The site on the UPF0102 protein GGQ98_001328, from Alphaproteobacteria, poses a mixed chemical problem: a helix bearing both aliphatic and polar side chains lies beside a strand and loops rich in aspartate. A binder must cover the nonpolar surface while compensating polar groups for the water they lose. Here the binder is a 118-residue nanobody. All structures and binding effects below are inferred by computation, and none has been measured.

Target sequence: MKRQAAERHGRRAERIAALWLKLKGYRILGQRIRTPAGEIDIVARRGRLLAFVEVKARNSDLDASAALEPARLRRVTRAANLVLGRYIAGCDGARIDALVISKGRLPRHFEGVVDGDWA

Starting nanobody: QVQLVESGGGLVQAGGSLRLSCAASGFIGSGYWMAWFRRAPGKEREFVAAINWDGSIIFYTDSVKGRFTISRDHAKNTVSLQMNSLRPEDTAVYYCATLRIGMDKFYWGQGTRVTVSA

Computed backbone of the complex, before any changes:
């Protein structure tokens, strides 16, 4: 019961996120992409930039920055890196984004939440 | 800084083979991909093949599947593209690229020219 309700809530948030991205000019390349390192919520591109988008549903704006938990972002990064070659056609760069969906508020889109420069 | 140098381009008859090589210098780190792209005269650059850092995952564009093979030697920081059964439409400048998540732009080599004559 609780698990199914949470899953429906998460799928609704992902649909809202996909619509928001389309309104911002992104083309959706895939949703709920499974990898050995976990699931990627949305794969999208705008122009020549590929974005792997982590979608988070929250009840409060106070938790918006907390949706960017380092361990979760590392897992999403590993998952994205496993499938990067599948989606890079036509792109010159790739990033990890977070998109926070809150009840009664517009989505908050955090672009490039994982820095690729290790030096 | 990362530097990529392609080699192995040239002139070949249709049905022939070529092997391209790309040597990477500098530290790239773990979690990166190596890829081949190509640009035919008057056309936009298109994806050819990609291989991840440990060689376990490989992608090809449809038009080269079964004819081209990408491989890498991680210890030597090289990636190769074996091109068999070449066709005139494979004529292009071939570019090596390296990329990883979080980069605004990929690193690109200068390119090596492949010409396939009828």

Numbering is sequential along each chain and follows no antibody scheme. Every substitution is in the binder, and each variant is built on and compared with the running best, initially the starting nanobody.

The expectation is that p.Leu99Phe, in CDR3, strengthens binding. Leucine and phenylalanine both rest against target Leu84 and Ile88, while binder Ile101 loses its contact with target Arg95. The larger ring probably fills the same nonpolar patch more completely. Phe99 is carried forward.

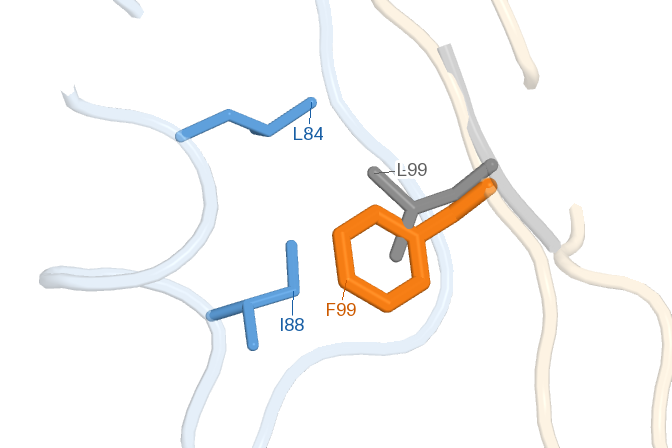
The p.Leu99Phe substitution beside target Leu84 and Ile88, with the old side chain gray, the new one orange and target residues blue. Here and below, any dashes link polar atoms that lie close in one sampled model; a bond that most other predictions lack is treated as absent in the text.

The predicted effect of p.Phe99Trp on target engagement is a large reduction. Phenylalanine lies against target Leu84 and Ile88, whereas the tryptophan variant cannot be placed reliably on the target. The indole may exceed the available space, although no modelled contacts can confirm this. Phe99 stays.

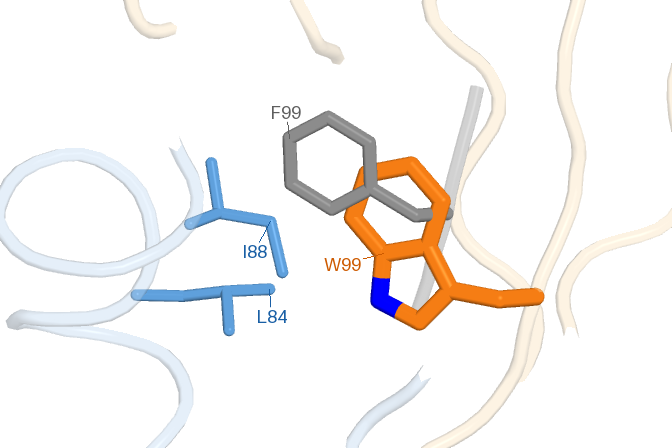
The p.Phe99Trp substitution with target Leu84 and Ile88.

With p.Phe27Arg + p.Ile57Leu + p.Met103Arg + p.Asp104Gly, predicted binding improves. Position 27 in CDR1 has no persistent target contact in either form, and position 57 in CDR2 keeps touching target Leu82. In CDR3, Met103 had formed a backbone hydrogen bond with target Ala94. That role passes to Gly104, whose aspartate predecessor only grazed target Asp92 and Gly93, while Arg103 bonds to the backbone of target Gly112 and lies against Asp115.

The binder also shifts: its Gly102 gains a backbone bond with target Ile96, its Phe59 trades target Arg86 for Leu84, and its Phe99 leaves target Ile88. A flexible glycine, and one less negative charge near target Asp92, may help the loop pair with the strand, but no single substitution can be credited. All four are carried forward.

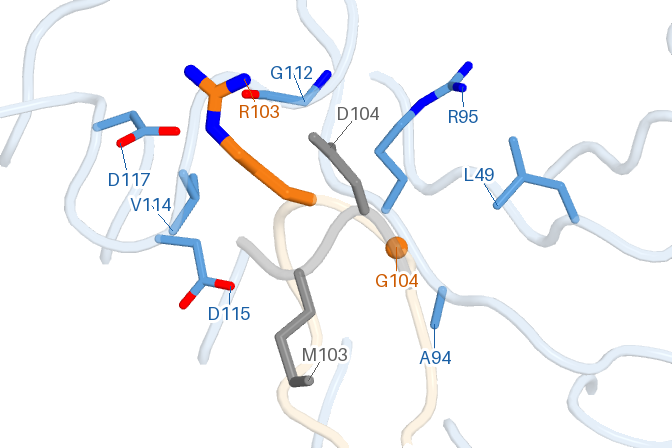
The p.Met103Arg + p.Asp104Gly substitutions, with the old binder laid onto the new pose, near target Ala94, Gly112 and Asp115.

It seems from the modelling that p.Trp53Leu + p.Phe59Pro + p.Arg103Tyr + p.Gly104Asn is highly unfavorable to binding. In the running best, Trp53 meets target Asn81, Phe59 covers target Leu84 and Gly85, Arg103 reaches target Gly112 and Asp115, and Gly104 bonds to target Ala94. The variant yields no dependable complex. Lost aromatic surface or a backbone distorted by proline could be responsible, but the causes cannot be separated. None of these substitutions is kept.

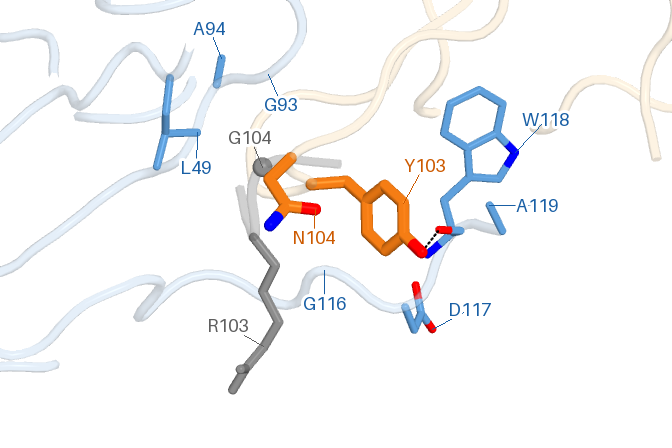
The p.Arg103Tyr + p.Gly104Asn substitutions near target Gly93, Ala94 and Trp118.

The prediction is that p.Phe106His, in CDR3, greatly weakens binding. Phenylalanine sits against target Ile88, Asp92 and Gly93, and with histidine the binder's placement becomes uncertain. A smaller, more polar ring is presumably a poor cover for this stretch of aliphatic surface and backbone. Phe106 is retained.

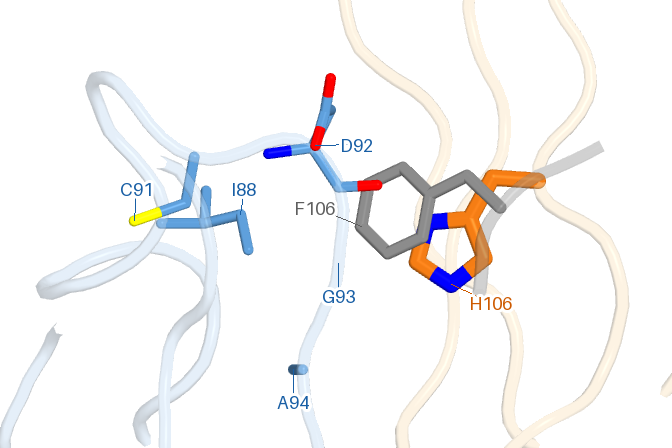
The p.Phe106His substitution with target Ile88, Asp92 and Gly93.

The computed effect of p.Asn52Phe, in CDR2, is improved target engagement. Asparagine makes no lasting contact, whereas phenylalanine lies against target Asn81, which binder Leu57 now also touches. A salt bridge between binder Glu44 and target Arg48 is lost. A ring can stack against a flat amide group, and the extra coverage of the helix plausibly outweighs that loss. This variant becomes the running best.

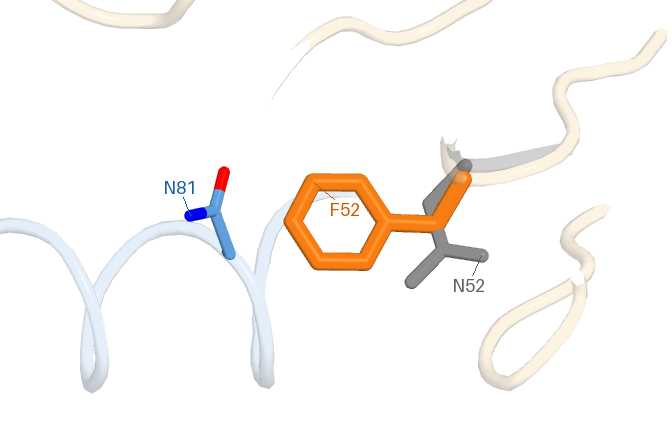
The p.Asn52Phe substitution beside target Asn81.

As for p.Arg103Met, predicted binding is essentially unaffected. In the running best, arginine forms a salt bridge with target Asp115, a hydrogen bond to the backbone of target Gly112 and a main-chain bond with target Val114. Methionine merely brushes target Ala94, and the bond from binder Gly102 to target Ile96 also disappears. The arginine's polar interactions may do little more than repay the cost of displacing water. Arg103 stays.

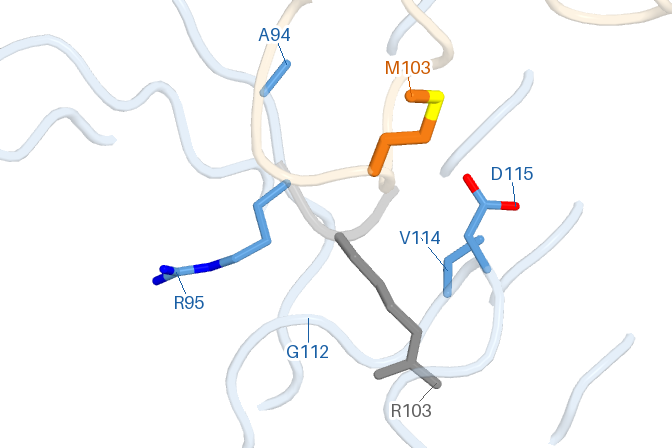
The p.Arg103Met substitution with target Ala94, Gly112, Val114 and Asp115.

Placed in the running best, p.Phe99Leu appears unfavorable to modelled binding. The ring's firm contact with target Leu84 gives way to glancing contacts with Leu84 and Ala94, and binder Phe106 loses target Ala94. Leucine thus seems too small in the shifted pose as well, while the tryptophan result suggests an upper size limit. Phe99 is kept.

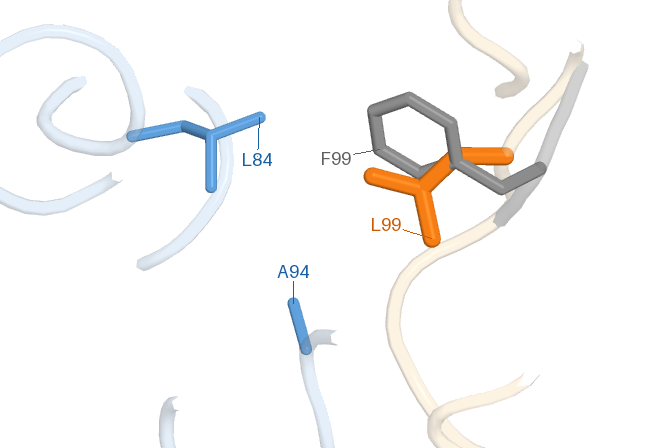
The p.Phe99Leu substitution with target Leu84 and Ala94.

The expectation is that p.Phe52Ser weakens binding. Serine does not maintain the ring's contact with target Asn81, and binder Leu57 loses that residue too. The salt bridge from binder Glu44 to target Arg48 returns without rescuing the variant. Like the original asparagine, serine is probably too short to cover the helix. Binder Phe52 remains.

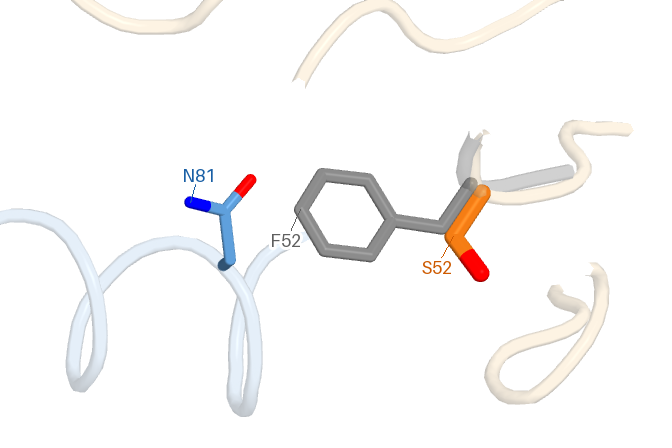
The p.Phe52Ser substitution beside target Asn81.

The predicted effect of p.Trp33Gln + p.Phe59Thr + p.Ile101His + p.Arg103Gln is sharply reduced engagement. In CDR1, Gln33 still touches target Asn81 but lacks tryptophan's hydrogen bond to it and its contact with target Leu84. Thr59 meets target Leu82 instead of Leu84 and Gly85. His101 hydrogen-bonds to target Asn81 and Ile96 but gives up isoleucine's contacts with Ala80, Leu84 and Ala94, and Gln103 loses the arginine's hold on the target loop.

The binder moves, and its Gly102 loses the backbone bonds to target Ala94 and Ile96. New polar bonds apparently cannot replace nonpolar packing around target Leu84 and the original strand pairing, although each substitution's share is unknown. The running best is unchanged.

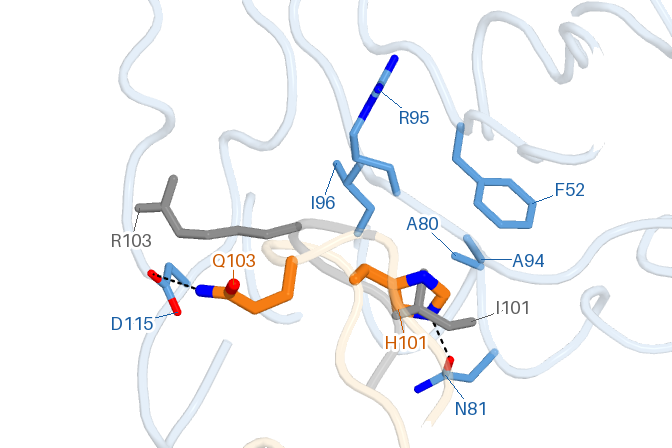
The p.Ile101His + p.Arg103Gln substitutions near target Phe52, Asn81, Ile96 and Asp115.

In the case of p.Arg103His, computed binding is about the same. Histidine stays against target Asp115 but lacks the salt bridge and the bonds to target Gly112 and Val114, while binder Glu44 pairs with target Arg48. As with methionine, the arginine's network looks dispensable. The substitution is not adopted.

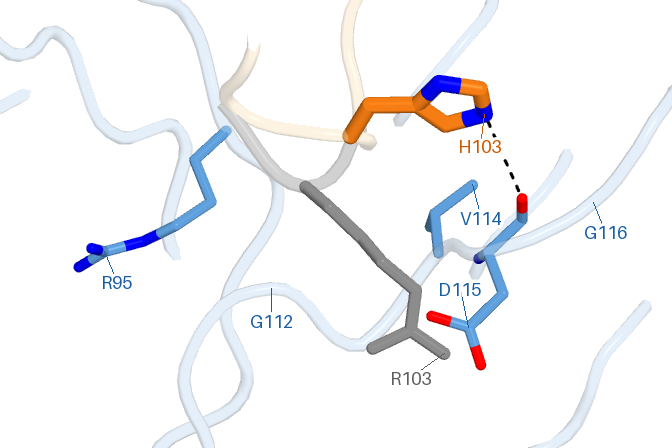
The p.Arg103His substitution with target Gly112, Val114 and Asp115.

It seems that p.Phe106Ile is unfavorable to predicted binding. Isoleucine keeps the contacts with target Asp92 and Gly93 but no longer reaches Ile88 or Ala94. The penalty is milder than that of histidine in an earlier background, which suggests that both nonpolar character and the ring's reach matter. Phe106 stays.

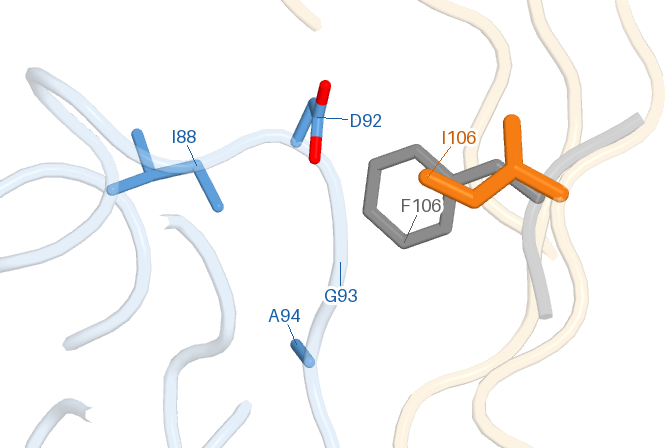
The p.Phe106Ile substitution with target Ile88, Asp92, Gly93 and Ala94.

The prediction is that p.Gly102Leu, in CDR3, weakens binding. Glycine pairs through its backbone with target Ala94 and Ile96. Leucine loses these bonds and instead touches target Leu73, Thr77 and Asp115. Accommodating a side chain probably draws the loop off the strand, at a cost that the new packing does not recover. Gly102 is retained.

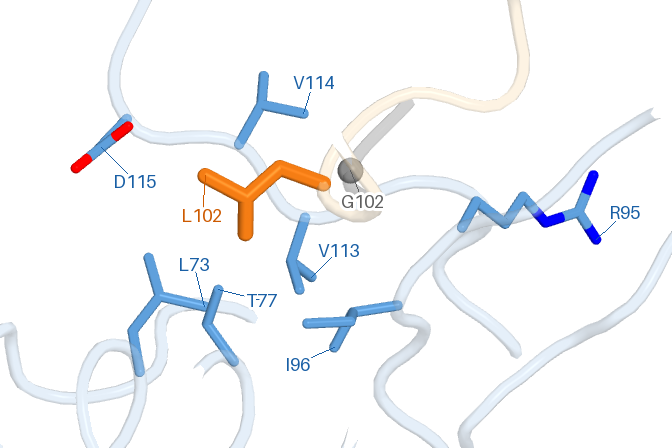
The p.Gly102Leu substitution with target Leu73, Thr77, Ile96 and Asp115.

Under p.Ile101Leu, modelled engagement is comparable to the running best. Leucine keeps target Ala80, Asn81 and Ile96 but not Phe52, Leu84 or Ala94. Binder Arg100 gains a bond to the backbone of target Asp117, while binder Gly102 and Arg103 lose their bonds to target Ala94 and Gly112, respectively. An aliphatic group of equal size may suffice between helix and strand, though the contacts alone would suggest a loss. Ile101 stays.

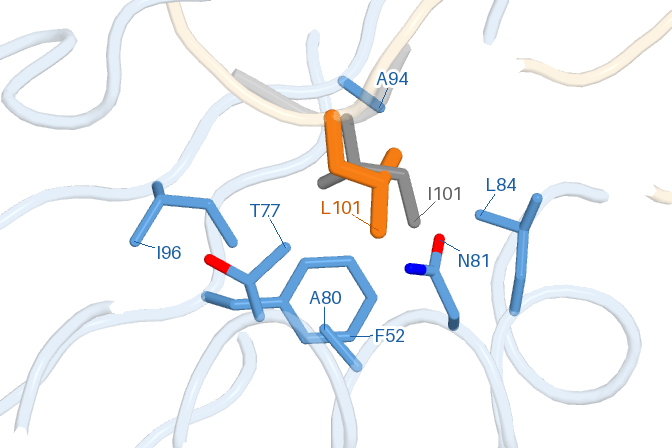
The p.Ile101Leu substitution with target Phe52, Ala80, Asn81, Leu84 and Ile96.

With p.Trp33Asn, predicted binding suffers severely. Tryptophan hydrogen-bonds to target Asn81 while lying across Asn81 and Leu84, and no credible arrangement emerges for the variant. Asparagine can also donate a hydrogen bond, but probably lacks the necessary reach and surface. Trp33 is kept.

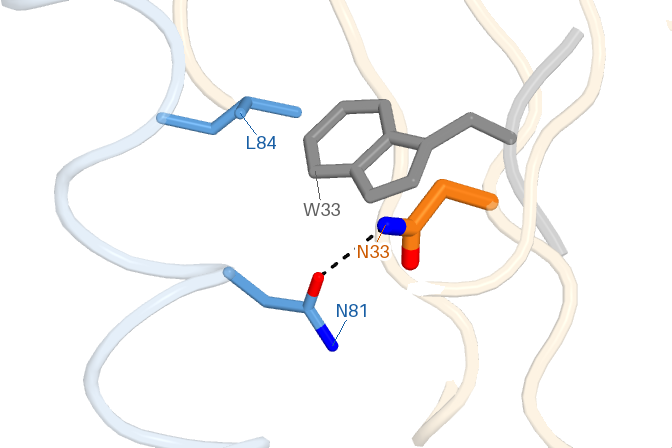
The p.Trp33Asn substitution with target Asn81 and Leu84.

Placed in the running best, p.Arg103Leu seems inconsequential for computed binding. Leucine rests on target Gly116 in place of the arginine's interactions with Gly112, Val114 and Asp115, and binder Gly102 loses its bond to target Ile96. The tolerance of such different side chains implies that this position adds little net stability. The running best keeps Arg103.

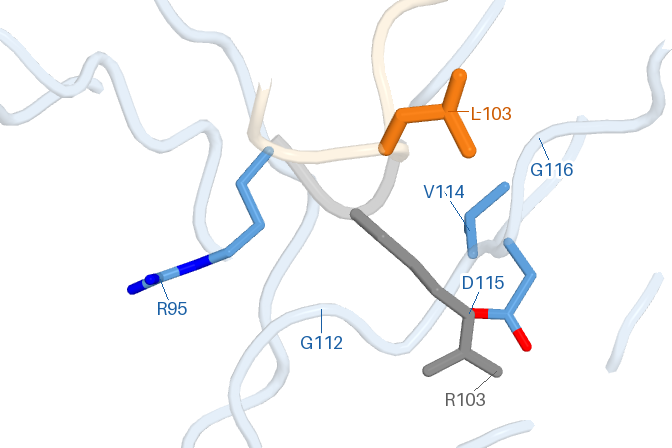
The p.Arg103Leu substitution with target Gly112, Asp115 and Gly116.

The expectation is that p.Trp33Leu greatly weakens binding. The indole that engages target Asn81 and Leu84 is removed, and the complex can no longer be modelled with confidence. Leucine is nonpolar but smaller, and its side chain cannot hydrogen-bond. Together with the asparagine result, this suggests a need for tryptophan's breadth, perhaps combined with its donor group. Trp33 remains.

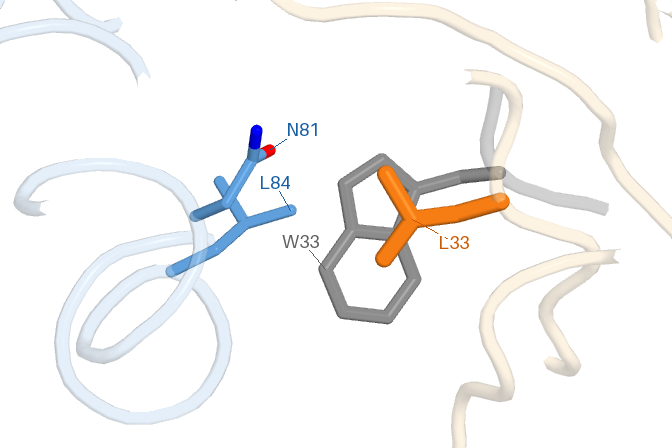
The p.Trp33Leu substitution with target Asn81 and Leu84.

The predicted effect of p.Arg100Lys + p.Gly102Arg + p.Arg103Leu + p.Gly104Arg is a large loss of engagement. Position 100 moves from target Gly116 to Trp118. Arg102 touches target Leu73 and Thr77 instead of pairing with Ala94 and Ile96, and Arg104 loses the backbone bond to target Ala94. Both Arg104 and Leu103 only skim the surface, and binder Ile101 loses target Ala94. Since Leu103 alone is tolerated and leucine at 102 is not, replacing the glycines is the likeliest cause, although this variant does not isolate it. The set is not carried forward.

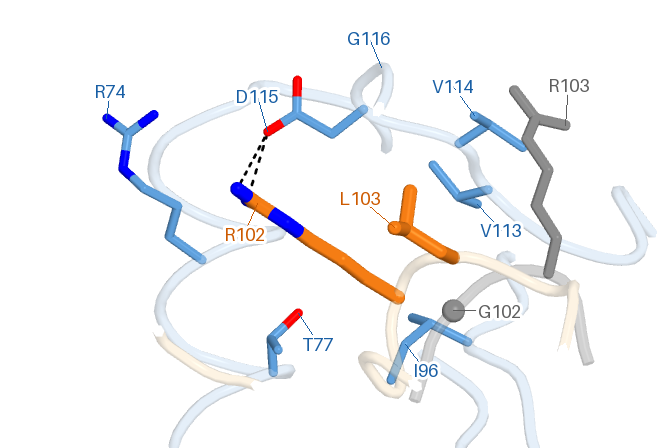
The p.Gly102Arg + p.Arg103Leu substitutions near target Thr77, Ile96, Asp115 and Gly116.

The best design overall carries p.Phe27Arg + p.Asn52Phe + p.Ile57Leu + p.Leu99Phe + p.Met103Arg + p.Asp104Gly. It is predicted to bind far better than the starting nanobody, and its interface is modelled with confidence.

Final sequence: QVQLVESGGGLVQAGGSLRLSCAASGRIGSGYWMAWFRRAPGKEREFVAAIFWDGSLIFYTDSVKGRFTISRDHAKNTVSLQMNSLRPEDTAVYYCATFRIGRGKFYWGQGTRVTVSA

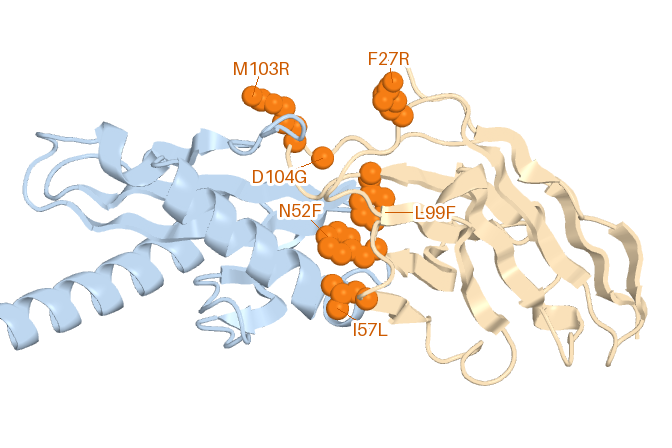
The whole final complex, with the target pale blue, the binder pale orange and side chains that differ from the start as orange spheres.

The predictions favor a binder that covers the target helix around Asn81 and Leu84 with aromatic side chains, namely tryptophan at binder position 33 and phenylalanine at 52 and 99. They also favor phenylalanine at 106, spanning target Ile88 to Ala94, and isoleucine or leucine at 101, between helix and strand. Glycine at 102 suits backbone pairing with target Ala94 and Ile96. Binder Gly104 extends that pairing and Phe59 adds cover on the helix, although neither is tested alone. Position 103 accepts arginine, methionine, histidine or leucine, so its salt bridge appears optional. The choices to avoid, by these predictions, are smaller or more polar residues at 33, 52 and 106, leucine or tryptophan at 99, and bulky side chains where CDR3 runs along the target strand.